Engineer: What surface of the target does the binder cover?

Analyst: The target is a phosducin domain-containing protein from Endopterygota, and the minibinder lies across two helical stretches and the neighbouring strands. All structures and outcomes here are computed, with no affinity measured.

Engineer: Here is the target sequence: MKKLSFTCQSQLDEEREKMLETDPDLAELMADQFLLDYQKQRMMEMMAKAEKLHFGQLFELDGSEDFLNAIDNEDKTVTVIVHIYQKDVPACDAMNGCLITLAEEYPAVKFCKIIASKVGVSKHFKKEGVPALLVYKNGQIIGNFVQLSTSLGDDFYSSDVESFLIEHGLLNDKRCVPAIIKSKEDDDSDSD

The starting binder is: MSEEERRARQLLGIRVAPRLAPRRPGESEEEYLRRLAFYANLEDYGSEEEVLEALREYFRERR

Folding the sequences together gives this model.
């Protein structure tokens, strides 16, 4: 014998929807879920932004357009440090090695390098101006250091470059920033 | 080097030069542009005055 089971099921569905529409406690729960969803969405956006602003390596730029894009299209809060260098210049090789280390120690700072011949600078700059560090923030140059071997000498290490940048207010001492993740932090047994 | 490659390098050099150095306090615009001309690739332009004319036009267009 066929019963009106479809009618019973339809009545239950209708009753459920009516309860949703007129139940102020359920309406408040849905508003609370919206707030929780909003907070989760914002948290995910903040985490994605933090990941995007965490660099950790020395980036090589290829040509003048890439250079201009790197300094203009970065987040306005990011300090961008560009090393203009030439191959087969020992001070430039030393600087690039130092910057690899500093990029790991200061992952919120974007370190870049570009060969002088690719950036469209003068023959004089290619010959006399390297190693050069140019520092940008929000598309504005805030540091211009050319011929850096005259300031750092012929033998320098990442700590010398670090100290130079801190002295000019372009880096903050990394020891004042709490370690957020378990990272391969340098051994703290240094004698300073 | 082709004429087209030279003109491309000229245009890029003018766009890059102002990004290499800020204007100094008390420096006139003309003094600044002469200093920027030293960063630009003079071989592409043939003379400092050609570079200066290109820089003057670049800054005029950006005001």
């Amino acid at each position: 014998m066929k019963k009106l089971s479809f009618t019973c099921q339809s009545q239950l569905d209708e009753e459920r929807e009516k309860m949703l529409e007129t139940d102020p406690d359920l309406a408040e729960l849905m508003a609370d879920q919206f707030l929780l969803d909003y907070q989760k969405q914002r948290m995910m956006e903040m985490m994605a932004k933090a990941e995007k602003l965490h660099f950790g390596q020395l980036f090589e730029l290829d040509g003048s357009e890439d250079f201009l894009n790197a300094i203009d299209n970065e987040d306005k809060t990011v300090t961008v440090i560009v090393h203009i260098y030439q191959k087969d210049v020992p001070a430039c090789d030393a600087m690039n090695g130092c910057l690899i280390t500093l990029a790991e120690e200061y992952p919120a700072v974007k370190f870049c390098k570009i060969i002088a011949s690719k950036v469209g600078v003068s023959k004089h700059f290619k010959k006399e101006g390297v190693p050069a560090l140019l520092v940008y923030k929000n598309g504005q140059i805030i540091g211009n250091f050319v011929q850096l071997s005259t300031s750092l000498g012929d033998d320098f290490y990442s700590s010398d470059v670090e100290s130079f940048l801190i002295e000019h207010g372009l880096l903050n001492d990394k020891r004042c920033v709490p370690a957020i993740i378990k990272s391969k932090e340098d051994d703290d047994s240094d004698s300073d | 080097m082709s004429e087209e490659e030279r003109r491309a390098r000229q245009l890029l050099g003018i766009r890059v030069a102002p990004r290499l150095a800020p204007r100094r306090p008390g420096e006139s615009e003309e003094e600044y542009l002469r200093r920027l001309a030293f960063y630009a690739n003079l071989e592409d332009y043939g003379s400092e005055e050609e570079v200066l004319e290109a820089l003057r036009e670049y800054f005029r267009e950006r005001r």

Trial 1 changes the binder's P to Y at position 22 and Y to N at position 39. How does it fare?

Analyst: The pair is predicted to be severely damaging. In the starting design, loop residue P22 rests on target I141, while Y39 in helix 2 lies against target F125 and shares a backbone hydrogen bond with S122. The variant has no reliable pose; losing the ring at 39 may contribute.

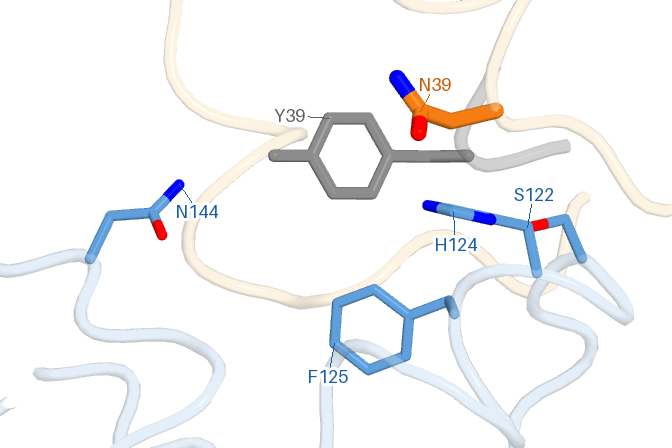
Y to N at position 39 near target S122 and F125, with the old side chain gray, the new orange and target residues blue. Here and below, any dashes link polar atoms that lie close in one sampled model; the description keeps to bonds found in a majority of the models.

Engineer: Trial 2 has G to A at position 26 and N to D at position 41.

Analyst: These are predicted to be very damaging, leaving the binder's placement uncertain. Both sit in loops: G26 has no lasting target contact, and N41 only grazes target G120 to S122. Those contacts don't explain the loss.

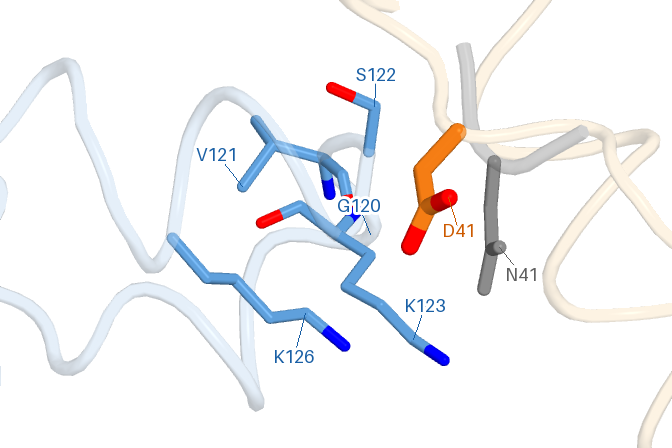
N to D at position 41, with target G120, S122 and K123.

Engineer: What about trial 3: R to Y at position 9, L to F at 12 and F to S at 38?

Analyst: The prediction is heavily damaging, with no dependable pose. R9 has no steady contact, but L12 in helix 1 touches target S64 and E65, and F38 leans on target H124. Serine probably cannot replace that ring.

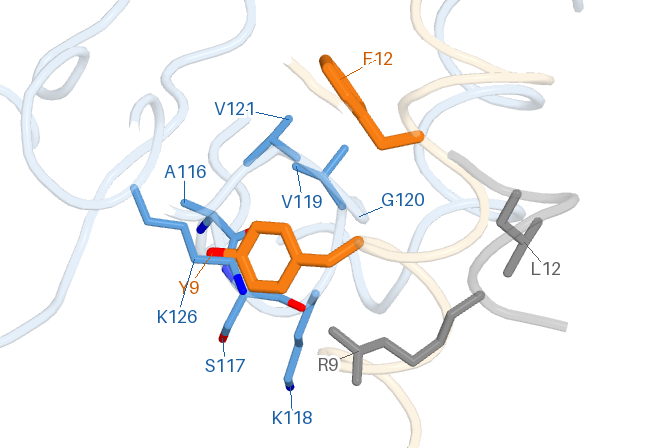
R to Y at position 9 and L to F at 12, with target K118 and V119.

Engineer: Trial 4 makes R to T at position 19, Y to L at 39 and N to I at 41.

Analyst: This set is predicted to be severely damaging, and the pose becomes unreliable. R19 in helix 1 lies along target I71, forms a salt bridge with D72 and hydrogen-bonds to Y136 and G139. Threonine lacks its reach and charge, a plausible cause alongside the lost Y39 ring.

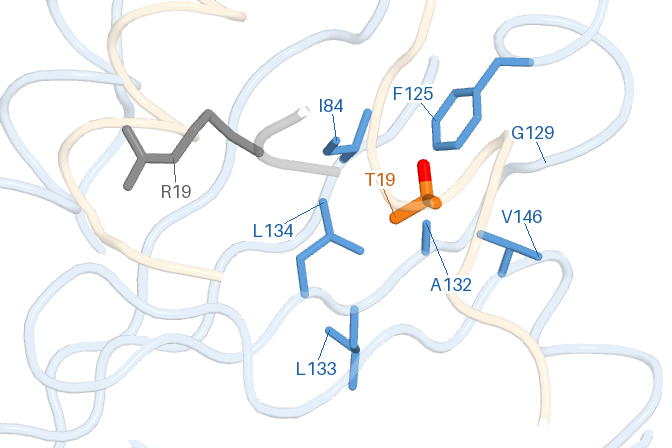
R to T at position 19, with target I84, F125 and L134.

Engineer: And trial 5, with R to I at position 15, A to P at 21 and Y to E at 39?

Analyst: Together they are predicted to be very damaging, and no clear pose emerges. R15 pairs with target E65 and covers L68; isoleucine cannot keep that salt bridge. A21 hardly meets the target, while E39 puts a charge where a ring met target F125.

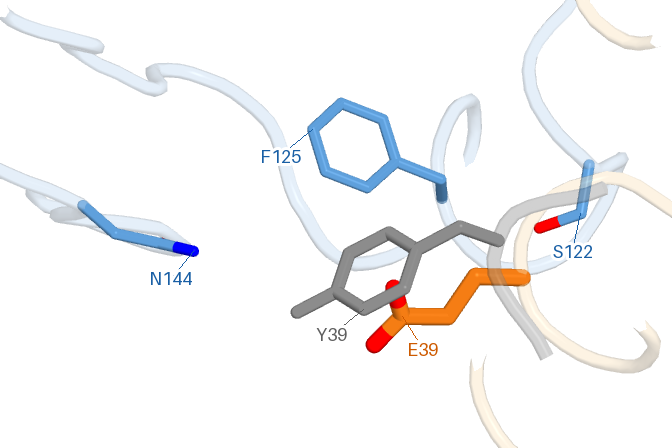
Y to E at position 39, with target S122, F125 and N144.

Engineer: Trial 6 pairs R to S at position 19 with A to L at 21.

Analyst: It is predicted to be badly damaging, again without a trustworthy pose. A21 only brushes target I141 and N144, so losing R19's salt bridge seems the likelier cause.

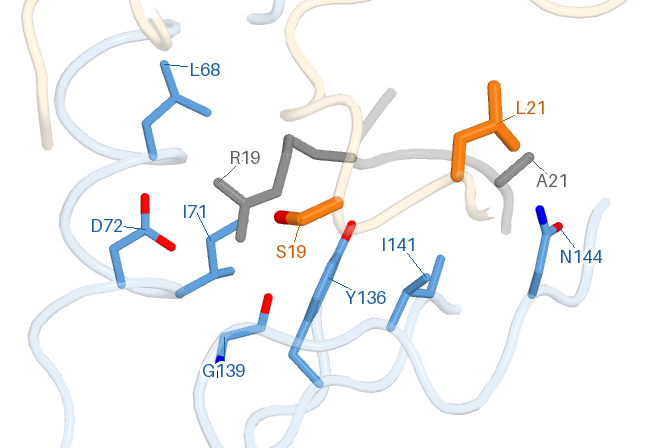
R to S at position 19 and A to L at 21, with target D72, Y136 and I141.

Engineer: Trial 7 combines A to I at position 37 with N to D at 41.

Analyst: The combination is predicted to be advantageous and becomes the running best. D41 gains a backbone-to-backbone hydrogen bond with target G120. Position 37 makes no steady contact either way, though isoleucine might support helix 2. Since trial 2 also has D41, its partner mutation appears to matter.

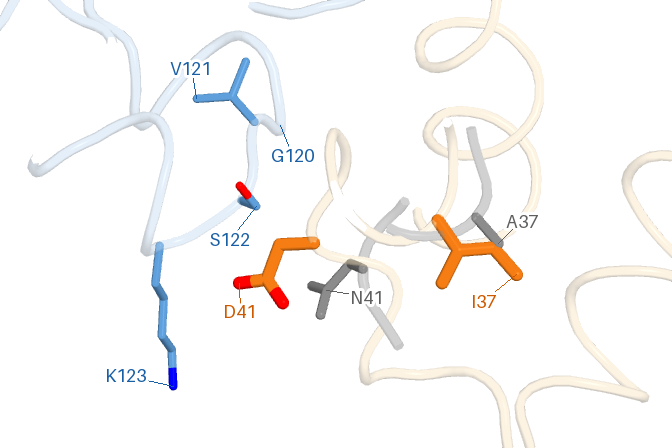
A to I at position 37 and N to D at 41, with target G120 to K123.

Engineer: On that design, trial 8 makes L to Q at position 12 and P to W at 22.

Analyst: These are predicted to be advantageous, and both carry forward. Q12 trades packing for a hydrogen bond to target E65. Where proline touches target I141 and N144, tryptophan spans I141 through N144 and adds a backbone hydrogen bond. Its broad ring may suit that strand, although R19 loses target I71 and L20 loses F67.

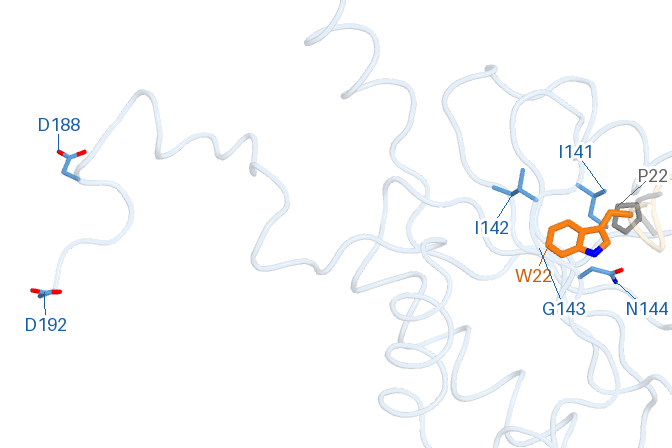
P to W at position 22, with target I141 to N144.

Engineer: Trial 9 tries G to R at position 13 and L to M at 20.

Analyst: That is predicted to be damaging. M20 keeps leucine's contacts with target V121 and N144 and adds L134, while position 13 stays off the interface. Other contacts rearrange, with Y39 losing a hydrogen bond to target S122 but gaining one to N144, so the cause is unclear.

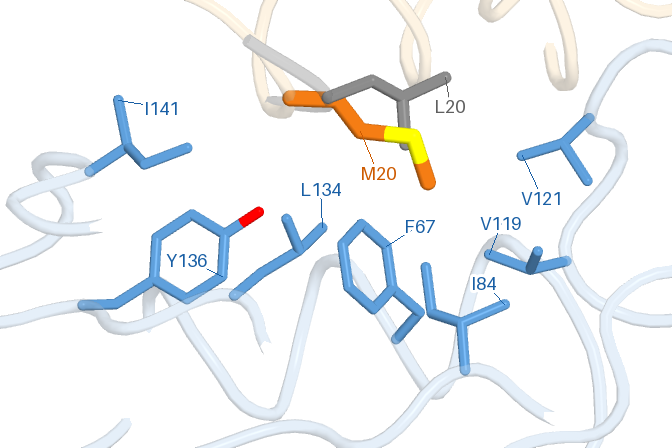
L to M at position 20, with target V121 and L134.

Engineer: How about trial 10, R to E at positions 7 and 23?

Analyst: The reversals are predicted to be strongly damaging. Neither position steadily touches the target before or after, so contacts offer no explanation. The added negative charge might unsettle the binder or repel acidic target residues.

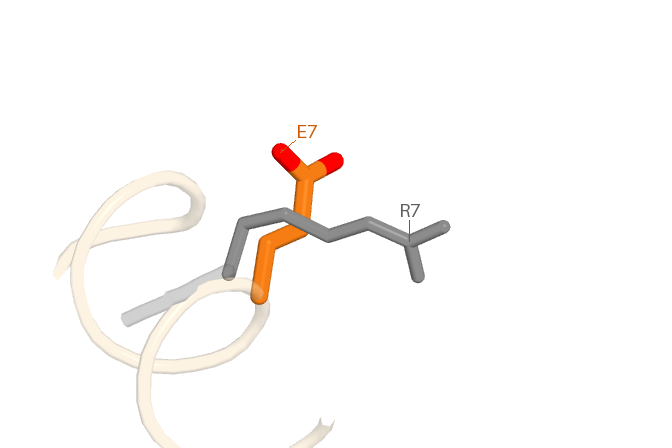
R to E at position 7, with no target residue close enough to draw.

Engineer: Trial 11 has Q to E at position 12, L to M at 20 and A to M at 40.

Analyst: The trio is predicted to be advantageous, giving a new running best. E12 hydrogen-bonds to target S64 instead of E65. M20 moves from target V121 to the hydrophobic I84, F125 and L134, and M40 covers target G120 and V121, which alanine only skims. D41 gives up target G120 for S122. The methionines may complement each other, as M20 brings no gain in trial 9's combination.

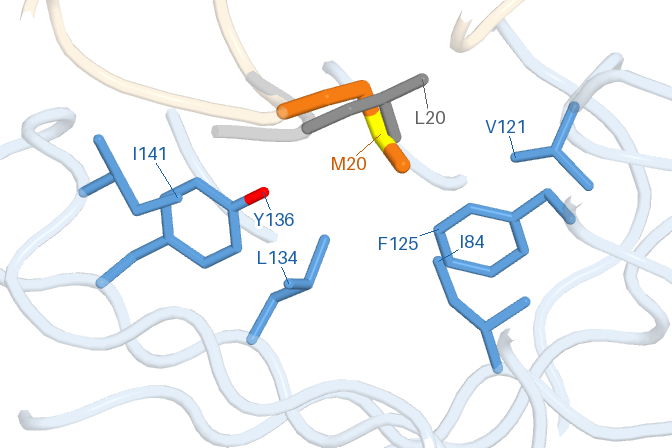
L to M at position 20, with target I84, F125 and L134.

Engineer: From there, trial 12 makes W to I at position 22 and D to S at 41.

Analyst: Severely damaging is the prediction, with the pose left unresolved. Isoleucine probably covers less of the target's strand than W22, and serine may not preserve D41's hydrogen bond to the backbone of target K123.

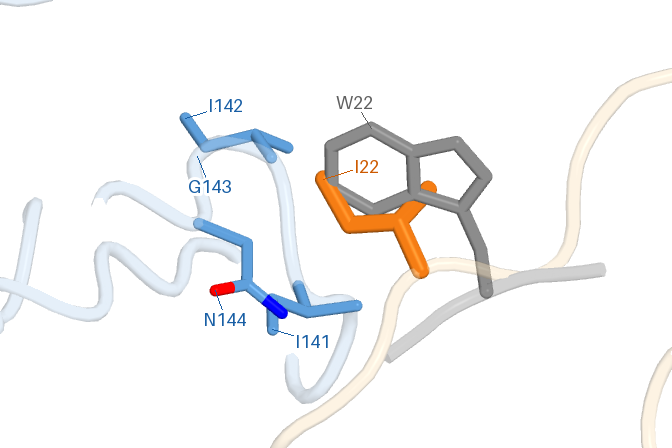
W to I at position 22, with target I141 to N144.

Engineer: Trial 13 takes R to E at position 15, F to Q at 38 and D to A at 41.

Analyst: They are predicted to be very damaging, yielding no credible pose. E15 would face the like charge of target E65, Q38 offers target H124 no ring, and A41 has no side-chain group to bond with target K123.

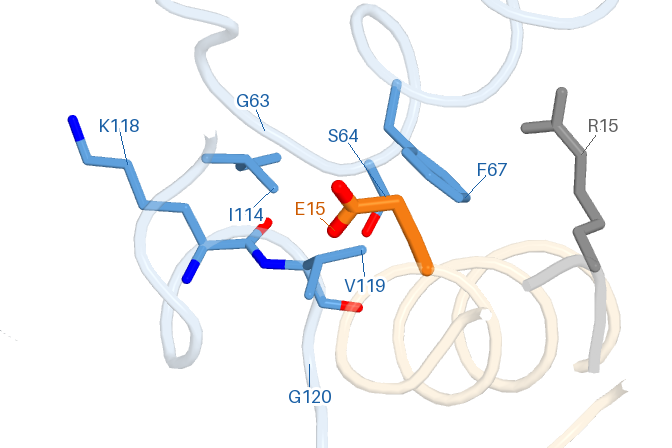
R to E at position 15, with target S64, F67 and K118.

Engineer: What of trial 14: E to D at position 12, V to L at 16 and M to W at 20?

Analyst: This is predicted to be heavily damaging. The shorter D12 loses the hydrogen bond to target S64. L16 extends beyond target F67 and L68 to S64 and V119, and W20 gains F67, V119 and V121 but leaves F125. The binder shifts, and R19, W22 and Y39 each lose a contact, suggesting too much bulk.

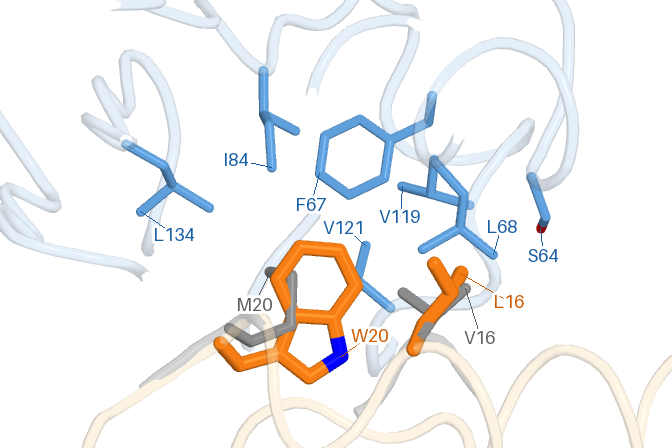
V to L at position 16 and M to W at 20, with target F67, L68 and V119.

Engineer: Trial 15 uses R to L at position 19 and F to H at 38.

Analyst: The pair is predicted to be strongly damaging. L19 rests on target F67 and Y136 but loses I71, the D72 salt bridge and the G139 hydrogen bond. H38 keeps neither of phenylalanine's contacts, with target S122 and H124. Either loss could be responsible.

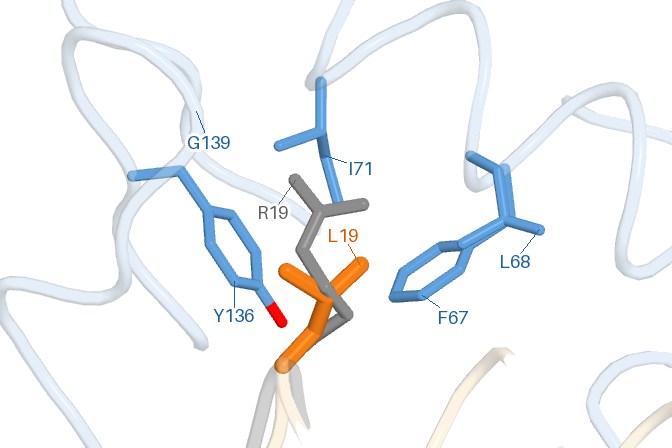
R to L at position 19, with target F67, I71 and Y136.

Engineer: Trial 16 makes R to H at position 15, F to H at 38 and Y to I at 39.

Analyst: These are predicted to be severely damaging, and no firm pose remains. The shorter, mostly neutral histidine likely cannot maintain the salt bridge to target E65, and both residues holding target S122, H124 and F125 change too.

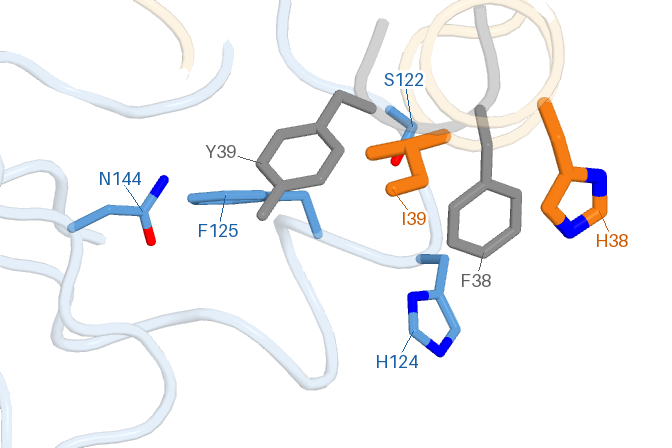
F to H at position 38 and Y to I at 39, with target S122, H124 and F125.

Engineer: Which design is best overall?

Analyst: Trial 11's, carrying E12, M20, W22, I37, M40 and D41. It is predicted to be highly advantageous over the start, with a confidently modelled interface. Its sequence is: MSEEERRARQLEGIRVAPRMAWRRPGESEEEYLRRLIFYMDLEDYGSEEEVLEALREYFRERR

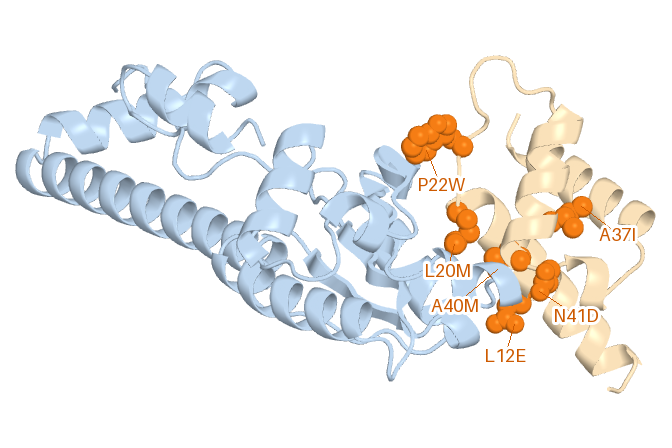
The final complex, target pale blue and binder pale orange, with side chains that differ from the start as orange spheres.

Engineer: What does this target want from a binder?

Analyst: No mutation is tested alone, so each preference is an inference. The predictions favor arginines at binder positions 15 and 19, facing target E65 and D72, and a hydrogen-bonding side chain at 12. They favor a compact V16 on target F67 and L68, a flexible M20 among target I84, F125 and L134, and a broad W22 along target I141 to N144. Against target G120 to F125, they favor aromatic F38 and Y39, hydrophobic M40, and D41, with I37 alongside. They disfavor replacing those arginines or aromatics, enlarging 16 and 20 together, and making 7 and 23 both acidic, even though neither steadily touches the target.